An exposed phenylalanine sits on a helix of the target, a luciferase domain-containing protein from Xylariales, amid nonpolar side chains bordered by more polar loops. The binder facing it is a 75-residue minibinder. All structures and binding changes here are computed, not measured.

Target sequence: MMNFSKITALTLDLFRQHRTIATTAVAILATGTSISLLSRIVSDYRAWYALGPNGLPLNIFGYLFQSAARTIARLDTREPAPYDQSQLLQSKRYGPLSLRSFLVAPLKLREGPRPEVPAFVGPHRQTSQKATSDTRAKQEEFLYALAAANPSVIQVKPSNLEGQLFQSVWLQDGVEVREEMRFSNGEFAHPHGEGSTHLILSLVDAAAAIESGWAERHRMSGVRNFMPWGFVMIYALRDEEEFRTWEEFMIASARYASGGETRIVIP

Starting binder: RRRRRSSRFSEAFQEFMRRLMSGGGGISPDEFMEMFEELMEAAEDSDDDDPFTPPEQVFFAGVALIYFLSALRRR

Co-folded model of the target and the binder:
Amino acid sequence: MMNFSKITALTLDLFRQHRTIATTAVAILATGTSISLLSRIVSDYRAWYALGPNGLPLNIFGYLFQSAARTIARLDTREPAPYDQSQLLQSKRYGPLSLRSFLVAPLKLREGPRPEVPAFVGPHRQTSQKATSDTRAKQEEFLYALAAANPSVIQVKPSNLEGQLFQSVWLQDGVEVREEMRFSNGEFAHPHGEGSTHLILSLVDAAAAIESGWAERHRMSGVRNFMPWGFVMIYALRDEEEFRTWEEFMIASARYASGGETRIVIP
Amino acid sequence: RRRRRSSRFSEAFQEFMRRLMSGGGGISPDEFMEMFEELMEAAEDSDDDDPFTPPEQVFFAGVALIYFLSALRRR
Repeated sequence: MMNFSKITALTLDLFRQHRTIATTAVAILATGTSISLLSRIVSDYRAWYALGPNGLPLNIFGYLFQSAARTIARLDTREPAPYDQSQLLQSKRYGPLSLRSFLVAPLKLREGPRPEVPAFVGPHRQTSQKATSDTRAKQEEFLYALAAANPSVIQVKPSNLEGQLFQSVWLQDGVEVREEMRFSNGEFAHPHGEGSTHLILSLVDAAAAIESGWAERHRMSGVRNFMPWGFVMIYALRDEEEFRTWEEFMIASARYASGGETRIVIP
Repeated sequence: RRRRRSSRFSEAFQEFMRRLMSGGGGISPDEFMEMFEELMEAAEDSDDDDPFTPPEQVFFAGVALIYFLSALRRR
């Protein structure tokens, strides 16, 4: 029979051995978890940086700003109407105009899957199905044509929302800027380098654009009265038929932004 | 009915976010601190007991820290 002192000693050694094994296992898991997390952060930063110049500083501080904004940004950017419409209409930002359609014809469904869009709060860009340089040139020509056809209502200026990087259409000086439009000081549409377009639509038209697969909201749309719920990104255009649909969105945006009663001449 | 302090906060928030997102190379640390202080004053003057939700508190704390670190680097 083993004496009581030896049993006690063996028992203590087993507890110490198991404690050491457990401590080592926890340290290994903690180290592995930390490396995995850092790798994901580095990968995320590189993906963000690869989107190129935008309104944020293209460095770690710009990345951290948009990362902090993720805490308040929305994830339901592809839901047509994730809000309580009656509640929105109680505010000064939205009214009967928000419930009108300014699209000329019913939207057809966009063919195929939506493009890939990283979940960054800024910049908001697609990474697949990008427009050609020809399409981009036509988009820019359309901005100037729209302004030339409507010189008392529309002007072209660099986008303030995109840090002066892209030409944009704005309400002309002296045209009333409604409460909904104050976040952009009258800027209502700008296309991006990859061919997507941010623009403001009525609530009805924004919901229709999302439901039919043409758009998604900016992640800040509907957050605190900053970007309105009608602030959406129209996906880049893949052919001439889609370009004509984009022109319809641009005209609808111009009609909505200018107050619905202004006759917008189609260029 | 009457213009409320929450309306003043909404306007300050819009300006803060617009300047932050549209800065074409960034806002100076001094400009940021002025805008941030104005935003915090508008939030404190709000009629609500707690004008910020927990996610918003995290956002503003994070942004203030980022600018604080940026200001320290300039020293």

That phenylalanine is Phe65. The binder's third helix lies along the target helix from Phe61 to Ile72, while its first helix reaches both Phe65 and the target loop carrying Arg224, Asn225 and Phe226.

## Trial 1: S10E

With S10E, predicted binding stays about level. Ser10, in the binder's first helix, hydrogen-bonds to target Asn225, whereas glutamate forms a salt bridge with the neighbouring Arg224. Binder Glu56 also stops packing against that arginine, so gains and losses may cancel. The starting design remains the running best.

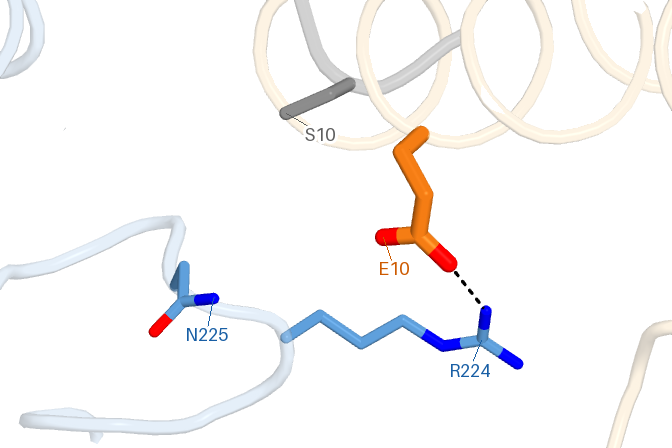
S10E beside target Arg224 and Asn225, with the old side chain gray, the new one orange and target residues blue. Throughout, dashed lines are the polar contacts of just the one model drawn; only those that persist from model to model count as bonds in the text.

## Trial 2: M21K

For M21K, the model predicts impaired binding. Met21, near the end of the binder's first helix, only grazes target Gly55 and Leu161, and the lysine variant has no reliable placement. Such light contacts explain little, though a charge may be costly to accommodate here. Methionine stays.

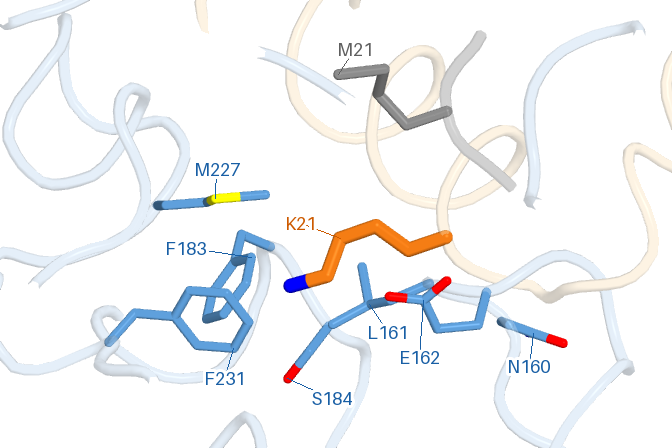
M21K superposed on the earlier design's pose, near target Leu161, Glu162 and Phe183.

## Trial 3: I66K

For the I66K variant, we'd expect weaker binding than the running best's. Ile66, in the binder's third helix, rests against target Phe61, Leu64 and Phe65. Lysine yields no dependable pose, plausibly because this oily patch offers its charge no partner. The replacement is dropped.

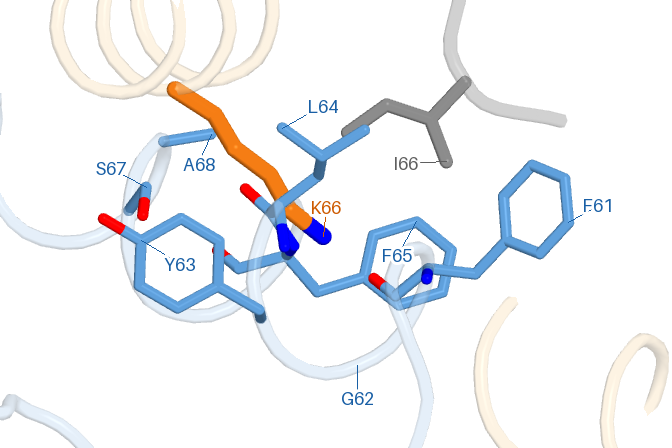
I66K superposed on the earlier design's pose, beside target Phe61, Leu64 and Phe65.

## Trial 4: R18L+I27M

With R18L+I27M, predicted binding goes up. Arg18, in the binder's first helix, hydrogen-bonds to the backbone of target Phe183 and leans on Asn185. Leucine instead meets target Phe226, a natural partner for a nonpolar side chain. Binder Gln14 shifts its packing from target Asn225 to Phe183, and binder Ser10 gains a backbone hydrogen bond with Asn225.

Binder loop position 27 makes no lasting target contact as either residue. Leu18 is therefore the easier explanation, but the two replacements are not tested separately. Both enter the running best.

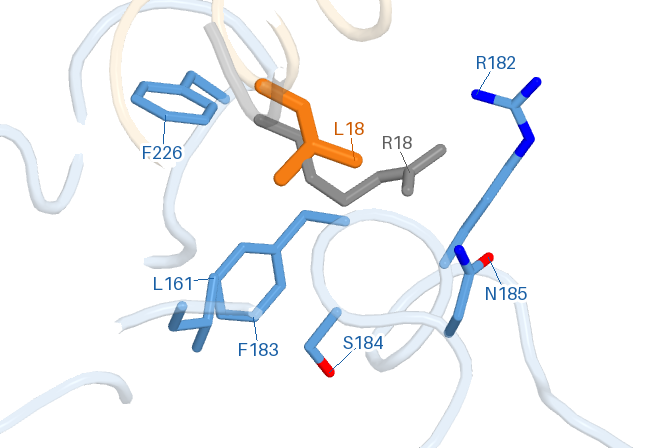
R18L among target Arg182, Phe183, Asn185 and Phe226.

## Trial 5: M21G+E56N

The model gives M21G+E56N severely impaired binding. In the running best, binder Met21 now touches target Phe226. Glu56, in the binder's third helix, lies against target Ile72 and Arg224 and forms a salt bridge with the latter. Glycine removes one side chain, asparagine shortens and neutralises the other, and the complex cannot be placed reliably. Either loss could be responsible, and neither replacement is kept.

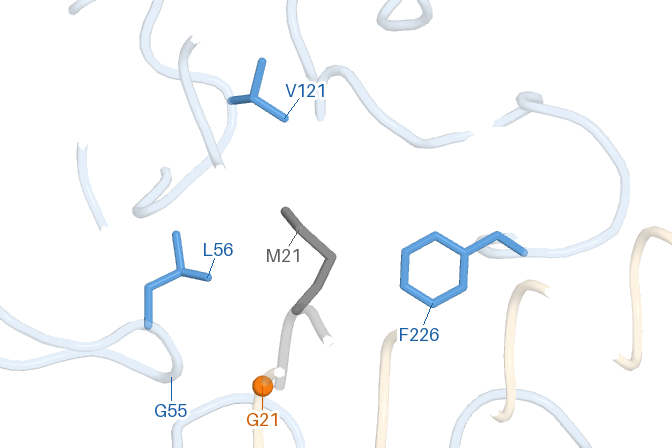
M21G superposed on the earlier design's pose, near target Gly55, Leu56, Val121 and Phe226.

## Trial 6: I66L

We'd expect the I66L variant to bind more weakly than the running best. Leucine reaches the same target residues as isoleucine: Phe61, Leu64 and Phe65. Elsewhere, binder Leu18 and Met21 gain packing on target Phe183 and Phe65, respectively. However, binder Tyr67 leaves Phe65, and backbone hydrogen bonds from binder Ser10 and Gly24 to target Asn225 and Gly55 disappear. The different branching may alter how the binder sits. Isoleucine stays.

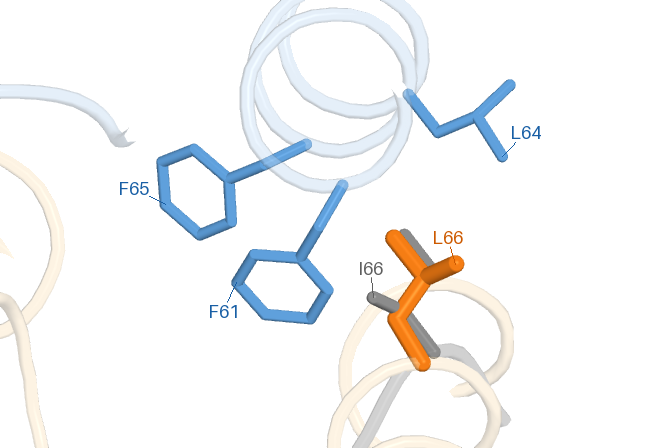
I66L against target Phe61, Leu64 and Phe65.

## Trial 7: F59Y

With F59Y, predicted binding falls sharply. Phe59, in the binder's third helix, covers target Ala68, Ala69 and Ile72, where the small alanines leave room for a ring. Tyrosine gives no trustworthy pose, perhaps because its hydroxyl finds neither space nor a partner there. Phe59 is retained.

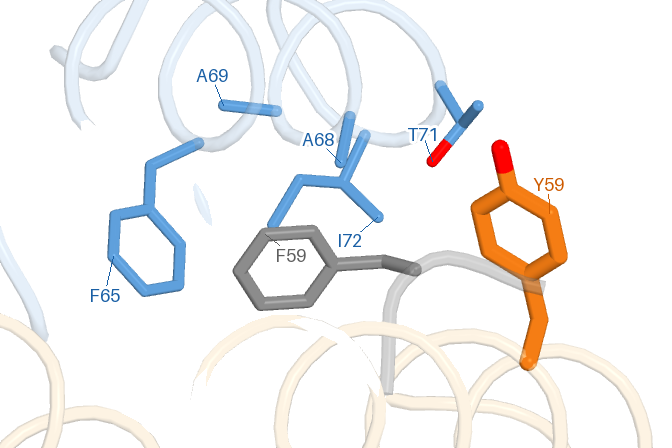
F59Y superposed on the earlier design's pose, by target Ala68, Ala69 and Ile72.

## Trial 8: E56Y

For E56Y, modelled binding is greatly impaired. Tyrosine cannot reproduce the salt bridge between binder Glu56 and target Arg224, and it brings a bulky ring beside target Ile72. No convincing pose emerges. Together with trial 5, this suggests that the negative charge matters, although size could contribute. Glutamate stays.

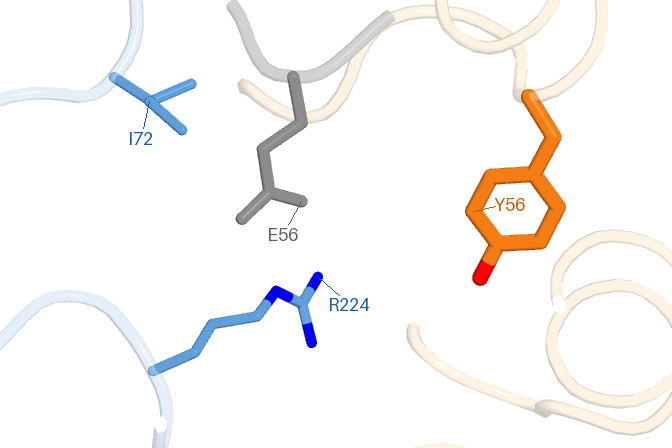
E56Y superposed on the earlier design's pose, with target Ile72 and Arg224.

## Trial 9: L20M

For the L20M variant, we'd expect stronger binding than the running best's. Both side chains reach target Phe65 from the binder's first helix. With methionine, binder Phe16 and Met17 also close around that ring, and binder Met21 touches target Leu56. The flexible, unbranched chain may let its neighbours settle closer, outweighing the packing lost by binder Glu56 on target Arg224 and binder Tyr67 on Phe65. L20M is carried forward.

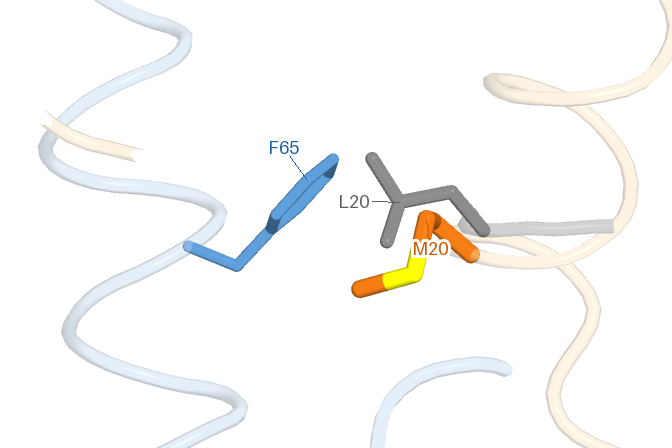
L20M beside target Phe65.

## Trial 10: S22G

With S22G, predicted binding rises. Ser22 ends the binder's first helix, touching target Leu161 and sharing a main-chain hydrogen bond with target Gly163. Glycine keeps only the hydrogen bond. Binder Phe52 gains packing on target Arg224, while binder Pro51 loses its backbone bond to that arginine and binder Met21 leaves target Leu56. These exchanges do not clearly explain the gain, but glycine may ease the turn out of the helix. S22G joins the running best.

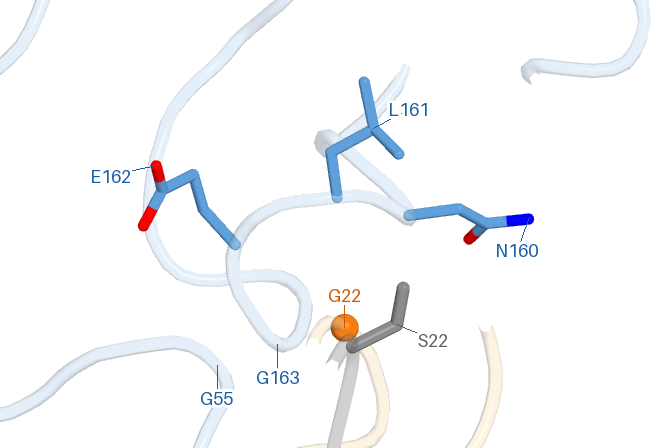
S22G near target Gly55, Leu161 and Gly163.

## Trial 11: Q14E

The model predicts markedly impaired binding for Q14E. Gln14, in the binder's first helix, rests on target Phe183 and hydrogen-bonds to the backbone of target Asn225. Glutamate merely touches Asn225, probably because, unlike an amide, a carboxylate cannot donate a hydrogen bond. Binder Ser10 and Gly23 also lose backbone bonds to the target, and binder Met21 leaves target Val121. Glutamine stays.

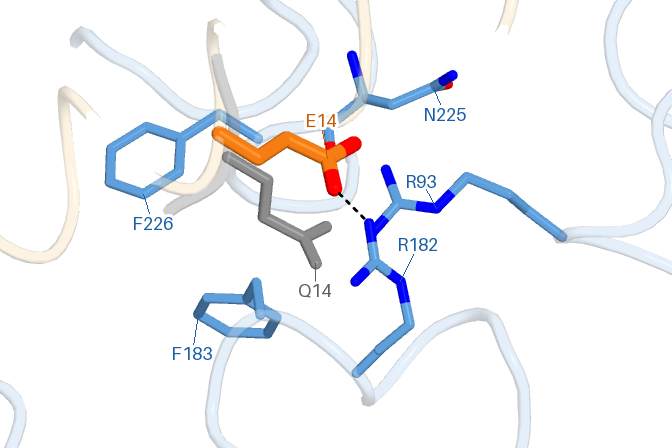
Q14E among target Phe183, Asn225 and Phe226.

## Trial 12: M21F

We'd expect M21F to bind far more weakly than the running best. By now, binder Met21 nestles among target Phe65, Val121 and Phe226. Phenylalanine keeps all three and adds target Leu56. Yet binder Gly23 and Phe59 lose backbone bonds to target Gly55 and Thr71, and binder Phe52 leaves target Arg224. The rigid ring may gain local contact by disturbing the wider fit. It is not kept.

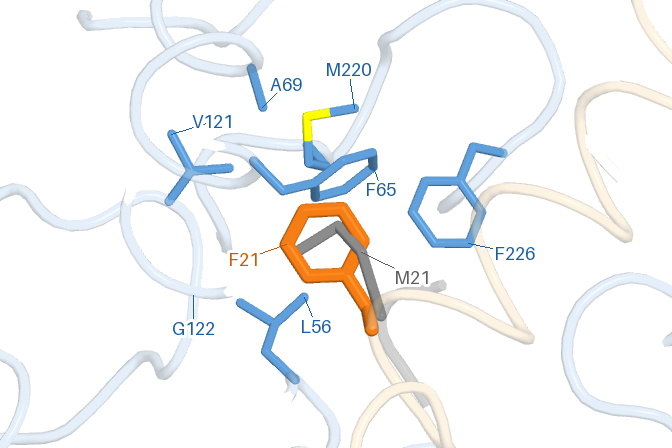
M21F among target Leu56, Phe65, Val121 and Phe226.

## Trial 13: G26P

With G26P, predicted binding drops steeply. Neither residue at this binder loop position holds a contact with the target. Proline restricts the backbone, however, and may reshape the loop: nearby binder Gly24 loses its main-chain bond to target Gly55. Binder Phe52 also leaves target Arg224, and binder Phe59 loses its bond to target Thr71. New packing by binder Ser10, Phe13 and Ser70 apparently cannot compensate, and glycine stays.

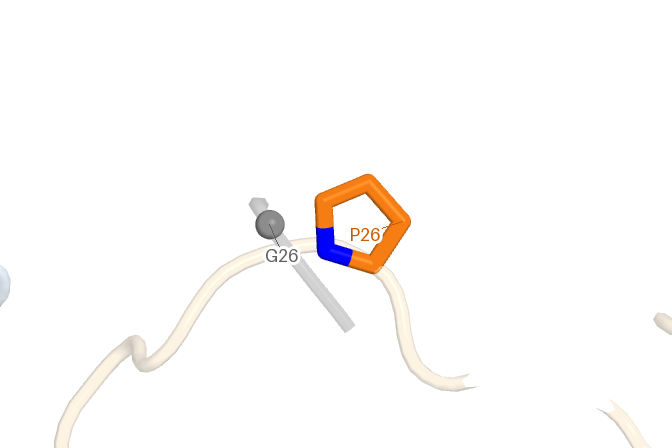
G26P in the binder, with no target residue close enough to draw.

## Trial 14: F59I

For F59I, computed binding is severely impaired. Binder Phe59 now spans target Phe65, Ala68, Ala69 and Ile72, with a backbone hydrogen bond to Thr71. Isoleucine is also nonpolar, but shorter and branched, and leaves the pose uncertain. Taken with the tyrosine result, this suggests a preference for a flat ring without a polar tip. The replacement is dropped.

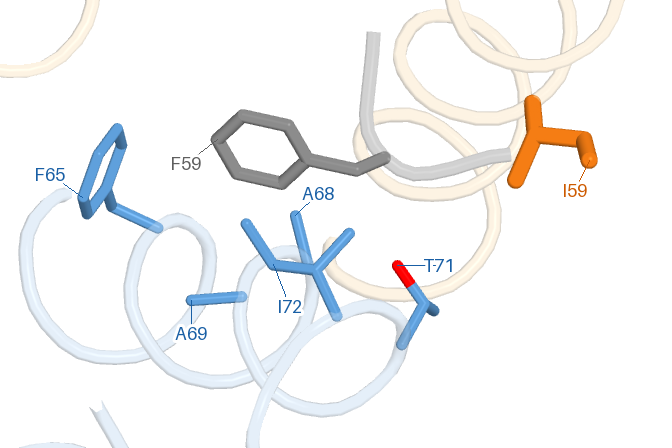
F59I superposed on the earlier design's pose, by target Phe65, Ala68, Ala69, Thr71 and Ile72.

## The final design and what the target favors

The overall best carries R18L+L20M+S22G+I27M and is predicted to bind far better than the start, with a confidently modelled interface.

Final binder: RRRRRSSRFSEAFQEFMLRMMGGGGGMSPDEFMEMFEELMEAAEDSDDDDPFTPPEQVFFAGVALIYFLSALRRR

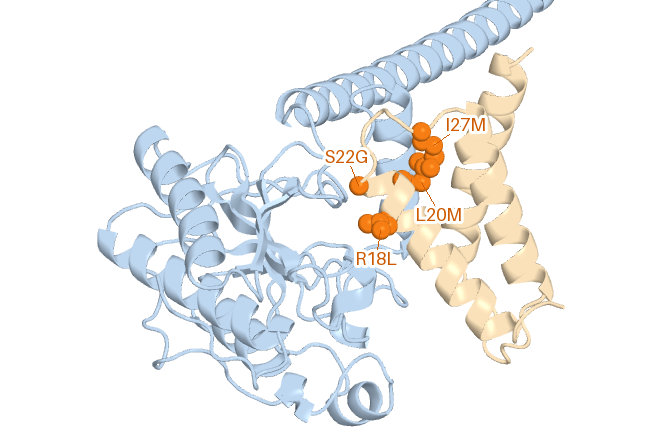
The whole final complex, with the target pale blue, the binder pale orange and side chains that differ from the start as orange spheres.

The predictions favor a nonpolar enclosure for target Phe65, built from binder Phe16, Met17, Met20, Met21, Phe59, Val63 and Ile66. Shape appears to matter within it: flexible methionines are preferred at binder positions 20 and 21, phenylalanine at 59 and isoleucine at 66. Binder Leu18 is favored too, though only tested together with Met27.

Around this core, the predictions favor an amide at binder position 14 for the backbone of target Asn225, and an acid at 56 for target Arg224, which binder Phe9, Phe13 and Phe52 also flank. Binder glycines 22 to 24 supply main-chain bonds to target Gly163 and Gly55. In the binder, the predictions argue against lysine at 21 or 66, phenylalanine at 21, leucine at 66, glutamate at 14, tyrosine at 56 or 59, isoleucine at 59 and a loop-stiffening proline at 26.